The starting design is a helical minibinder of 70 residues, and its target is a restriction endonuclease from the Bacillus cereus group. The modelling finds no reliable way for it to sit on that target.

Target sequence: MDRYQFEEFVAQLFQNMGYKTEVTSSSGDYGIDVIARRKGLNIGIQAKRYSDKVPNKAVQEVIAGIAFYNLGRGLVITNNYYTKQAQNQAKSTNVLLWDRDILQQKLREVYGDMKNLDKRE

Starting design: MSKAERREVVRRLLRAARRARTRRERARFIMLAMAYIFIMPDDGDEDGEDLDEEEEEVLEAMRRVRRRRQ

Predicted complex (target, then binder):
């Protein structure tokens, strides 16, 4: 299992969305795995793969990380879902949460319905 | 989606990536294969074989996509 591969996947996704991306060092990353930059918008991203529901600690880590890196927005991305505590905490912050459903939606937006890859399309 | 169906989709995507005429198209197929491996859940009827071989092949392909910068 290679968590860095999921971080690279997220970086590539945002690059295809028009961001310049950087995968942070695994050591001393301050809760941010990917930094995505675009005119007027810099996002600190934490990428969580194969975990259980992501707890509010992830939101707390991203808040600290965007302060450290001087970023305007935080984002947690997972292939899973979030606890209620994480959802509630994020509402009062500039940290967004992408769960599995949102991530799937973004993949469809960026890469399209590659013809014949969905159910019957 | 069963694990067997997912494996077949991933194999098709990897084959499409090998046939791709451009690096952009190749990268697109690899990103979709990554999504099927890591993000799209199966419906829980998966008692059969794991996806280690397909996962490993997708990860290797992703490394090649990234090597362009060297």
């Amino acid at each position: 299992m290679d968590r860095y591969q999921f971080e690279e996947f997220v970086a590539q996704l945002f690059q295809n969305m028009g961001y310049k991306t950087e995968v942070t060092s695994s050591s001393g990353d301050y809760g941010i795995d990917v930094i995505a930059r675009r005119k007027g918008l810099n996002i600190g991203i934490q990428a969580k793969r194969y975990s259980d529901k992501v707890p509010n600690k992830a939101v707390q880590e991203v808040i600290a990380g965007i302060a450290f890196y001087n970023l305007g927005r935080g984002l947690v991305i997972t292939n899973n879902y979030y606890t209620k505590q994480a959802q509630n905490q994020a509402k009062s912050t500039n940290v967004l949460l992408w769960d599995r459903d949102i991530l799937q939606q973004k993949l469809r937006e960026v890469y399209g319905d590659m013809k014949n890859l969905d159910k019957r399309e | 989606m069963s694990k067997a169906e997912r494996r077949e989709v991933v194999r098709r995507l990897l084959r499409a990536a090998r046939r791709a005429r451009t690096r952009r198209e190749r990268a697109r197929f690899i990103m979709l294969a990554m999504a099927y491996i890591f993000i799209m859940p199966d419906d829980g009827d998966e008692d059969g074989e794991d996806l280690d071989e397909e996962e490993e092949e997708v990860l290797e392909a992703m490394r090649r996509v990234r090597r362009r910068r060297q």

All structures and binding outcomes here come from computation, and none from measurement. Each step mutates the template, the best design so far. Mutated positions always belong to the binder, and target residues are labelled as such.

## Step 1: Positions 28, 38 and 40

Helix 2 takes R to Y at position 28, F to D at 38 and M to L at 40. Predicted binding is weaker. Neither design settles on the target, so contacts cannot explain the difference. The starting design remains the template.

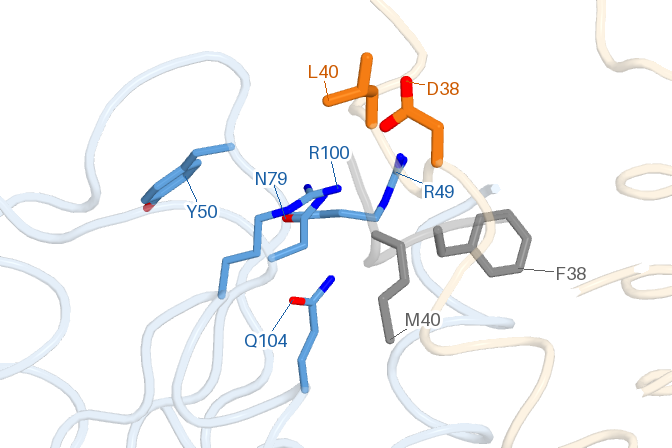
Positions 38 (F to D) and 40 (M to L), old side chains gray and new orange, with target R49, N79, R100 and Q104 in blue. In every panel, a dashed line is a polar contact in that particular model; a bond that most other predictions lack is treated as absent in the text.

## Step 2: Positions 32, 36 and 41

The mutations are L to A at position 32, Y to W at 36 and P to E at 41. Predicted binding is much stronger, and this becomes the template.

The binder now has a defined seat. A32 lies against target Y111 and M114, W36 covers target Y111, G112 and K115, and E41 grazes target R100 and Q104. A smaller side chain, a broader ring and the removal of proline could each help helix 2 fit.

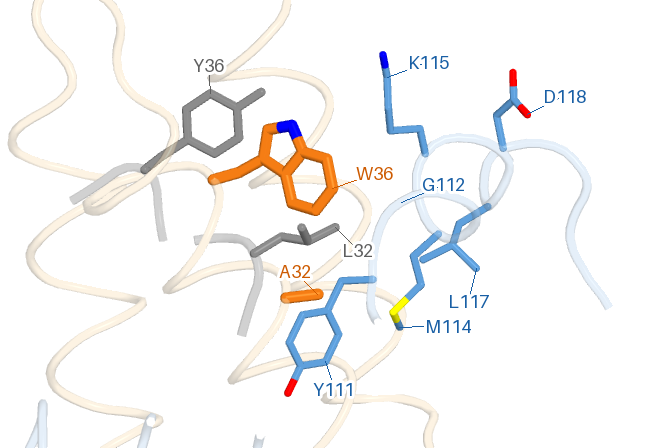
L to A at 32 and Y to W at 36, with target Y111, G112, M114 and K115.

## Step 3: Positions 12, 28 and 31

With R to S at position 12, R to F at 28 and M to F at 31, the predicted effect is negative.

S12 hydrogen-bonds to target D118, which R12 only rested against. F28 reaches target N16 but gives up arginine's hydrogen bond to the target V110 backbone. F31 keeps target F9 and Q12 while losing Y111. These mixed changes single out no cause.

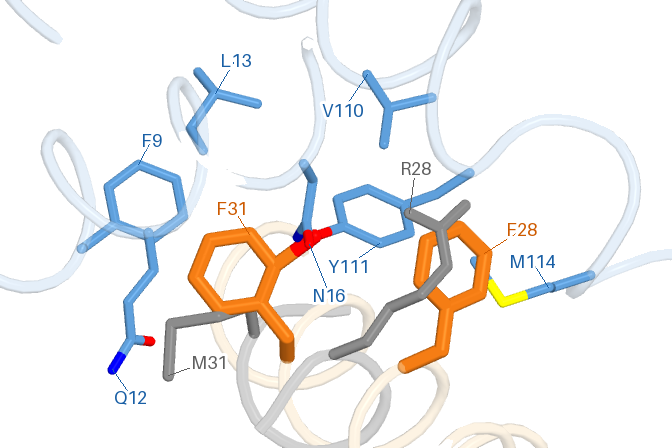
M to F at 31 and R to F at 28, with target F9, Q12, N16, V110 and Y111.

## Step 4: Positions 38 and 42

Changing F to Y at position 38 and D to G at 42 is predicted to be severely damaging. The variant has no dependable placement. F38 lay against target M1, while D42 had no lasting partner, so one possibility is that tyrosine's hydroxyl suits this nonpolar contact poorly.

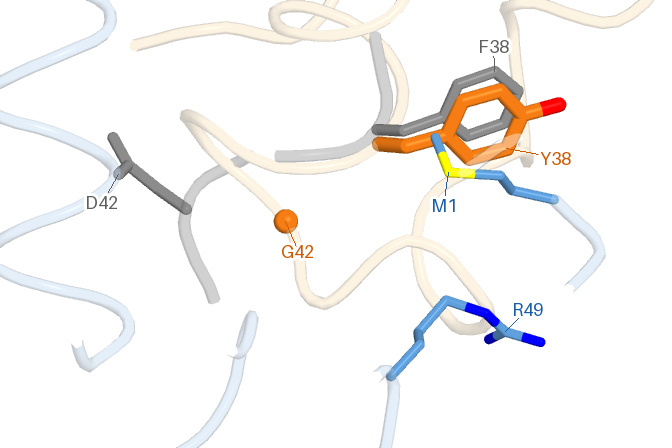
F to Y at 38 and D to G at 42, with target M1 and R49.

## Step 5: Positions 13, 16 and 40

Next come L to M at position 13, A to V at 16 and M to E at 40. Predicted binding is much weaker, and the docking becomes uncertain.

In the template, L13 meets target M114 and L117, A16 brushes that same leucine, and M40 lies along target Q104, L107 and R108. Placing a charge beside target L107 may be costly, though the helix 1 mutations could also contribute.

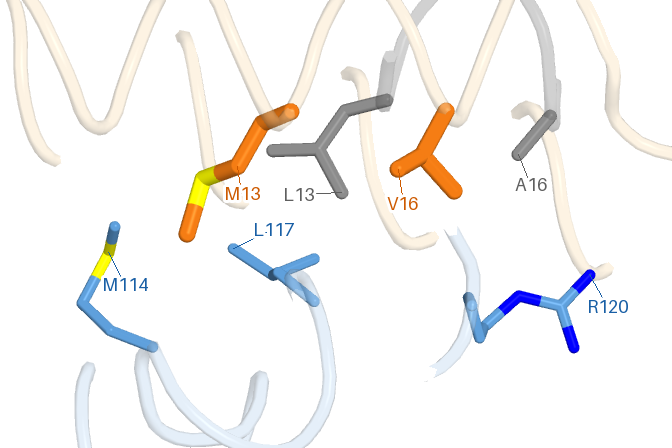
L to M at 13 and A to V at 16, with target M114, L117 and R120.

## Step 6: Positions 31, 35 and 42

This step combines M to F at position 31, A to G at 35 and D to G at 42. The predicted effect is positive, and all three are carried forward.

The binder shifts. F31 adds target E8 to methionine's contacts with target F9, Q12 and Y111. G35 touches target F9 and L107 more lightly than alanine did, and the G42 backbone hydrogen-bonds to target R100. W36 now meets target Q104 and L107. Removing the methyl at 35 may let the helix reseat. F31 and G42 both appeared in rejected variants, so context matters.

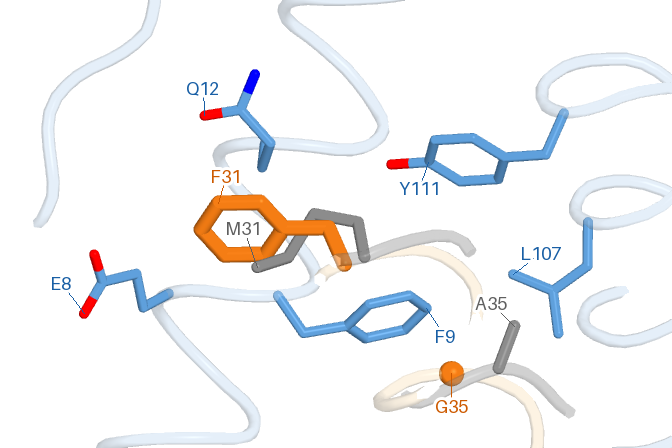
M to F at 31 and A to G at 35, with target E8, F9, Q12, L107 and Y111.

## Step 7: Positions 39 and 58

After I to V at position 39 and V to E at 58, predicted binding is weaker.

V39 keeps isoleucine's partners, target R100, L103 and Q104, and adds a backbone hydrogen bond. However, E58 loses valine's faint contact with target M1, and F38 leaves target Q5 and F9. The shorter side chain at 39 may disturb its neighbour's fit.

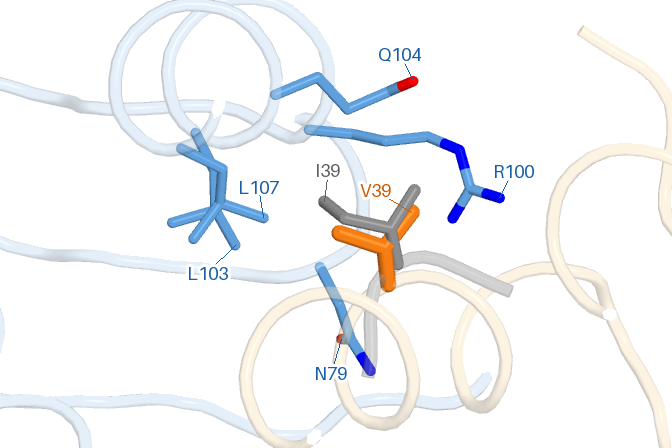
I to V at 39, with target R100, L103 and Q104.

## Step 8: Positions 1, 6 and 59

The combination of M to K at position 1, R to M at 6 and L to D at 59 is predicted to be tolerated, with essentially no change. The template stays.

D59 keeps leucine's contact with target M1 and hydrogen-bonds to target Q5. Meanwhile M6 loses arginine's hydrogen bond to target Q104, and K1 brings positive charge near target R108 and K115. Gains and losses plausibly cancel.

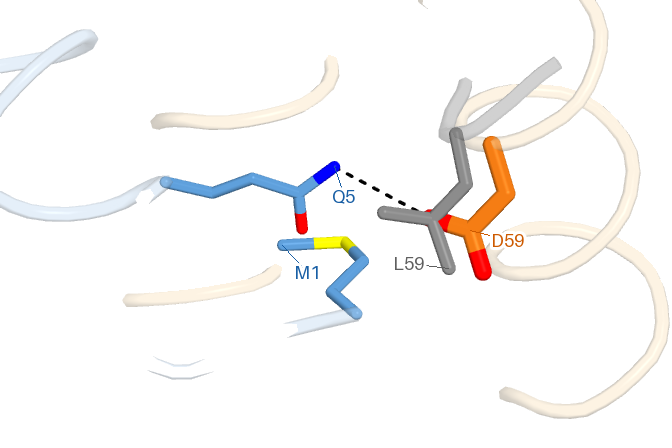
L to D at 59, with target M1 and Q5.

## Step 9: Positions 19, 35 and 41

Here the mutations are R to Y at position 19, G to W at 35 and E to Y at 41. The predicted effect is strongly negative, and no clear complex forms.

R19 and E41 had supplied salt bridges to target E121 and R49, respectively. Tryptophan also probably crowds the space where glycine faced target F9 and L107.

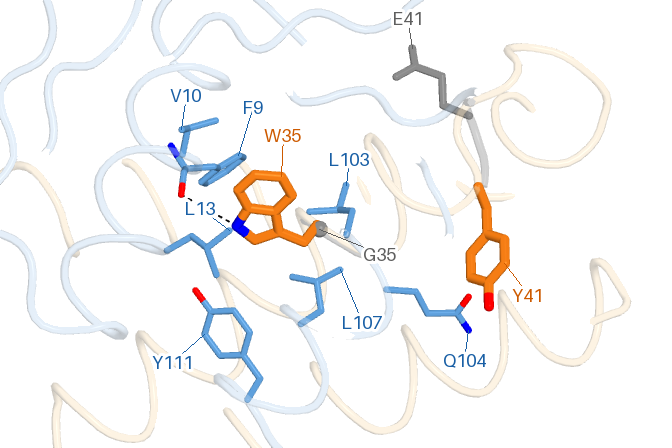
G to W at 35 and E to Y at 41, with target F9, L103, L107 and Y111.

## Step 10: Positions 13 and 28

Substituting L to F at position 13 and R to F at 28 is predicted to be advantageous. Both enter the template.

F13 keeps leucine's contact with target M114 and adds Y111. F28 exchanges the hydrogen bond to the target V110 backbone for contact with target N16, while retaining Y111. That tyrosine now has a ring from each of two helices beside it, which may explain the gain. F28 accompanied a loss in step 3, so it cannot simply take the credit.

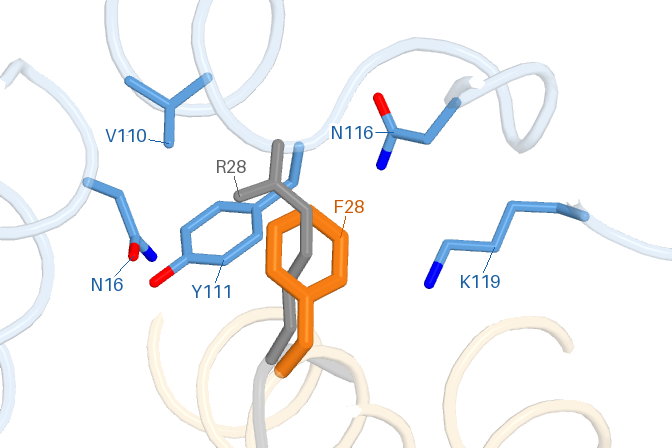
R to F at 28, with target N16, V110 and Y111.

## Step 11: Positions 13, 37 and 39

With F to K at position 13, I to P at 37 and I to V at 39, predicted binding is far weaker. The binder loses its defined position.

Lysine puts charge where F13 met target Y111 and M114. Proline replaces a contact with target M1 and may kink helix 2, while valine shortens the side chain facing target L103 and L107. Any of these could contribute.

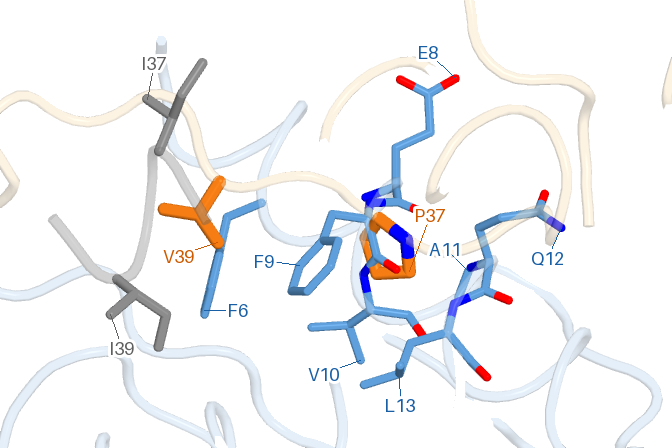
I to V at 39 and I to P at 37, overlaid on the template's placement, with target F6, F9 and L13.

## Step 12: Positions 28, 36 and 41

The set F to D at position 28, W to H at 36 and E to M at 41 is predicted to be highly damaging.

D28 loses target N16, H36 loses target Q104, and M41 swaps the salt bridge to target R49 for contact with target M1. The binder moves, taking F38 off target Q5 and F9. Smaller, more polar replacements probably cover the target less well than the two large aromatics did.

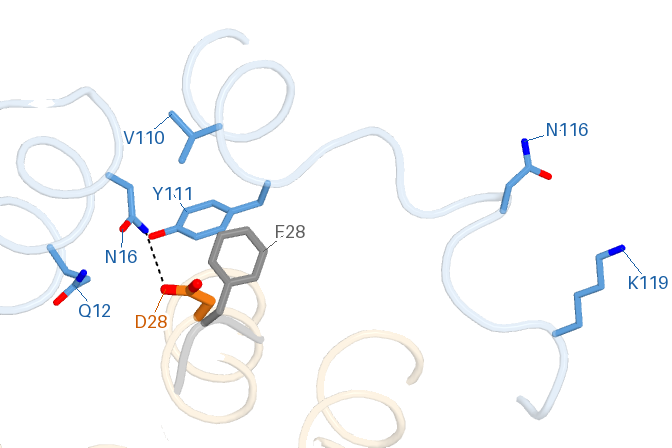
F to D at 28, with target Q12, N16 and Y111.

## Step 13: Positions 6, 19 and 38

This variant has R to K at position 6, R to H at 19 and F to N at 38. Predicted binding is much weaker, with no trustworthy docking.

F38 had nestled among target M1, Q5, F6, F9 and R49, a partly aromatic pocket that small, polar asparagine is unlikely to fill. R6's hydrogen bond to target Q104 and R19's salt bridge to target E121 are given up as well.

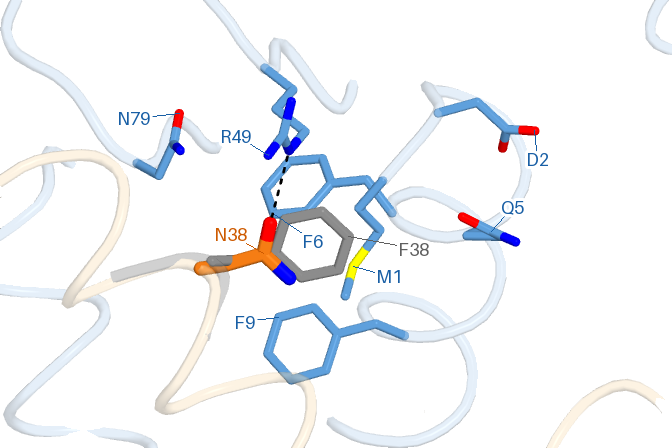
F to N at 38, with target M1, Q5, F6, F9 and R49.

## Step 14: Positions 28, 34 and 39

For F to W at position 28, M to L at 34 and I to N at 39, the predicted effect is negative.

W28 adds target V110, and L34 keeps methionine's partners. N39 hydrogen-bonds to target Q104 and the R100 backbone but abandons target L103 and L107. The new polar bonds apparently do not repay the lost hydrophobic contact.

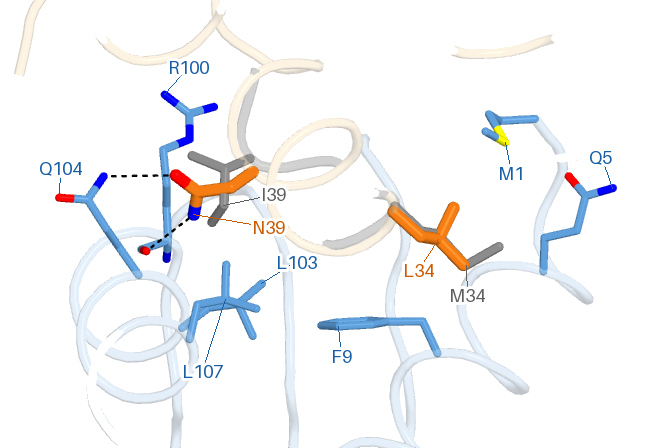
I to N at 39 and M to L at 34, with target M1, F9, R100, L103, Q104 and L107.

## Step 15: Positions 27, 41 and 59

The mutations are A to L at position 27, E to M at 41 and L to R at 59. Predicted binding is stronger, and the template takes all three.

Position 27 has no persistent target contact before or after. M41 trades the salt bridge to target R49 for glancing contacts with target M1, R49 and N79. R59 leaves target M1 and just reaches Q5. These contacts do not explain the gain, but they suggest the salt bridge is dispensable.

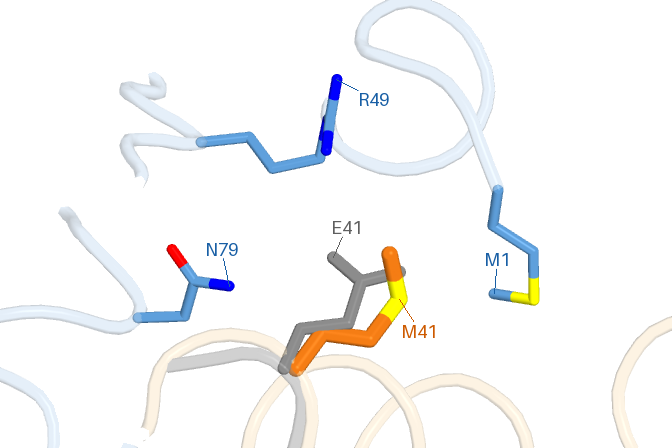
E to M at 41, with target M1, R49 and N79.

## Step 16: Positions 15 and 32

Making R to N at position 15 and A to L at 32 is predicted to be damaging.

Neither residue at 15 holds on to the target. L32 meets target Y111 as alanine did, but F31 loses target E8, and V9 and R12 leave target M114. Leucine's bulk may displace its neighbours, consistent with step 2.

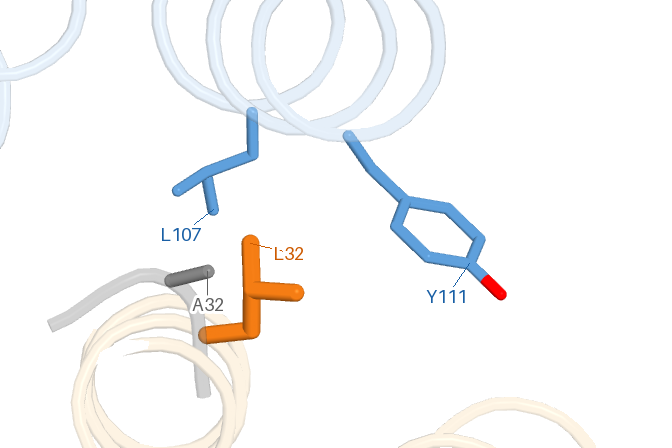
A to L at 32, with target L107 and Y111.

## Step 17: Positions 5, 13 and 38

Following E to Q at position 5, F to W at 13 and F to I at 38, predicted binding is weaker.

Position 5 remains away from the target, and W13 adds target M114 to Y111 and L117. I38 keeps target M1, F6 and F9 but loses Q5 and R49. A branched hydrophobic side chain seems to fill this pocket less well than a flat ring.

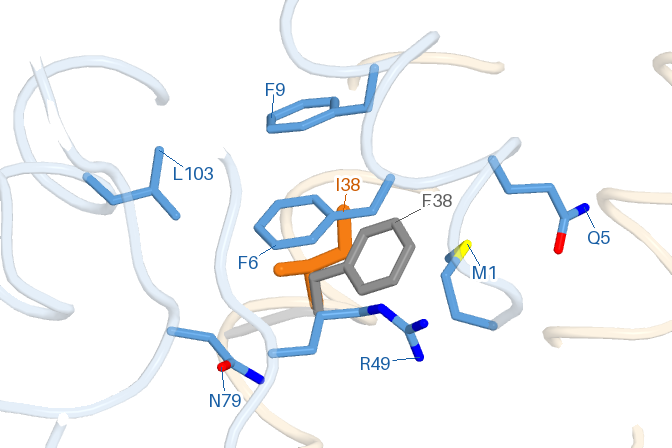
F to I at 38, with target M1, Q5, F6, F9, R49 and N79.

## Step 18: Positions 19, 35 and 37

With R to E at position 19, G to N at 35 and I to L at 37, the predicted effect is sharply negative.

E19 loses arginine's light contacts near acidic target D118 and E121, and L37 loses target M1. N35 skims a wider patch, including target F6 and L103. The binder shifts, and F28 leaves target N16 and Y111. Asparagine may need more room than position 35 offers.

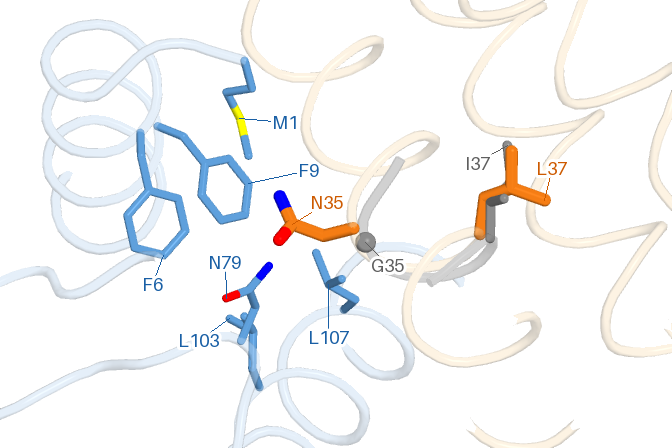
G to N at 35 and I to L at 37, with the template overlaid on the variant's placement, near target M1, F6, F9 and L107.

## Step 19: Positions 15, 35 and 42

Introducing R to Y at position 15, G to W at 35 and G to L at 42 is predicted to be severely damaging. No convincing placement survives.

R15 had no regular partner, whereas G35 faced target F9 and L107 and the G42 backbone bonded to target R100. As in step 9, crowding at 35 is a likely cause, though leucine at 42 may add to it.

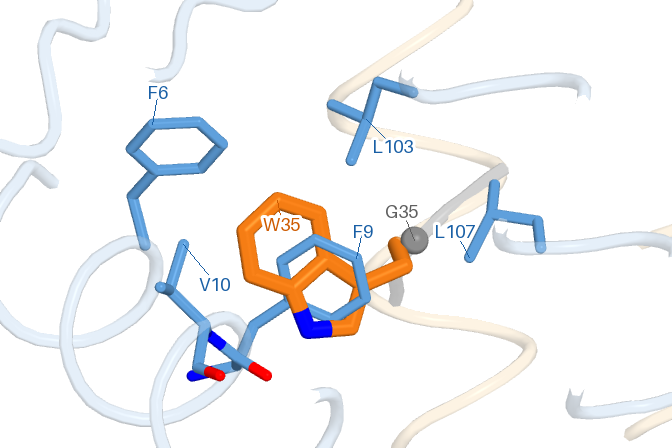
G to W at 35, overlaid on the template's placement, with target F6, F9, L103 and L107.

## What the target wants

The best design is the template from step 15, which combines the mutations of steps 2, 6, 10 and 15. Its predicted binding is far stronger than the starting design's, and its modelled interface is well defined.

Final design: MSKAERREVVRRFLRAARRARTRRERLFFIFAAMGWIFIMMGDGDEDGEDLDEEEEEVREAMRRVRRRRQ

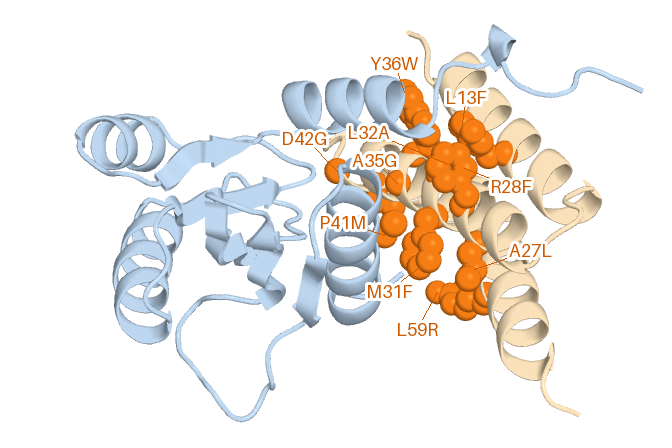
The final complex, with the target pale blue, the binder pale orange and side chains that differ from the start as orange spheres.

Because mutations always came in groups, preferences at single positions are inferences. The predictions favor a largely hydrophobic face on helix 2. F38 fills the pocket around target M1, F6 and F9, and I39 covers target L103 and L107. F31 meets target F9 and Q12, W36 spans target Q104, L107 and R108, and M34 and I37 lie against target M1. F28, together with F13 from helix 1, flanks target Y111.

Among these large side chains, the predictions favor small ones: alanine at 32, and glycine at 35 and 42. Polar contacts complete the interface, from R6 to target Q104, E55 to the target M1 backbone and R66 to target E8, along with backbone hydrogen bonds from F38 to target N79 and G42 to target R100.

The predictions argue against bulk at 32 or 35, proline within helix 2, charge at 13 or 28, and replacing F38 or I39. Every variant lacking R19 also fares worse, though each carries another plausible cause. Above all, they favor preserving the close nonpolar fit over trading it for extra hydrogen bonds.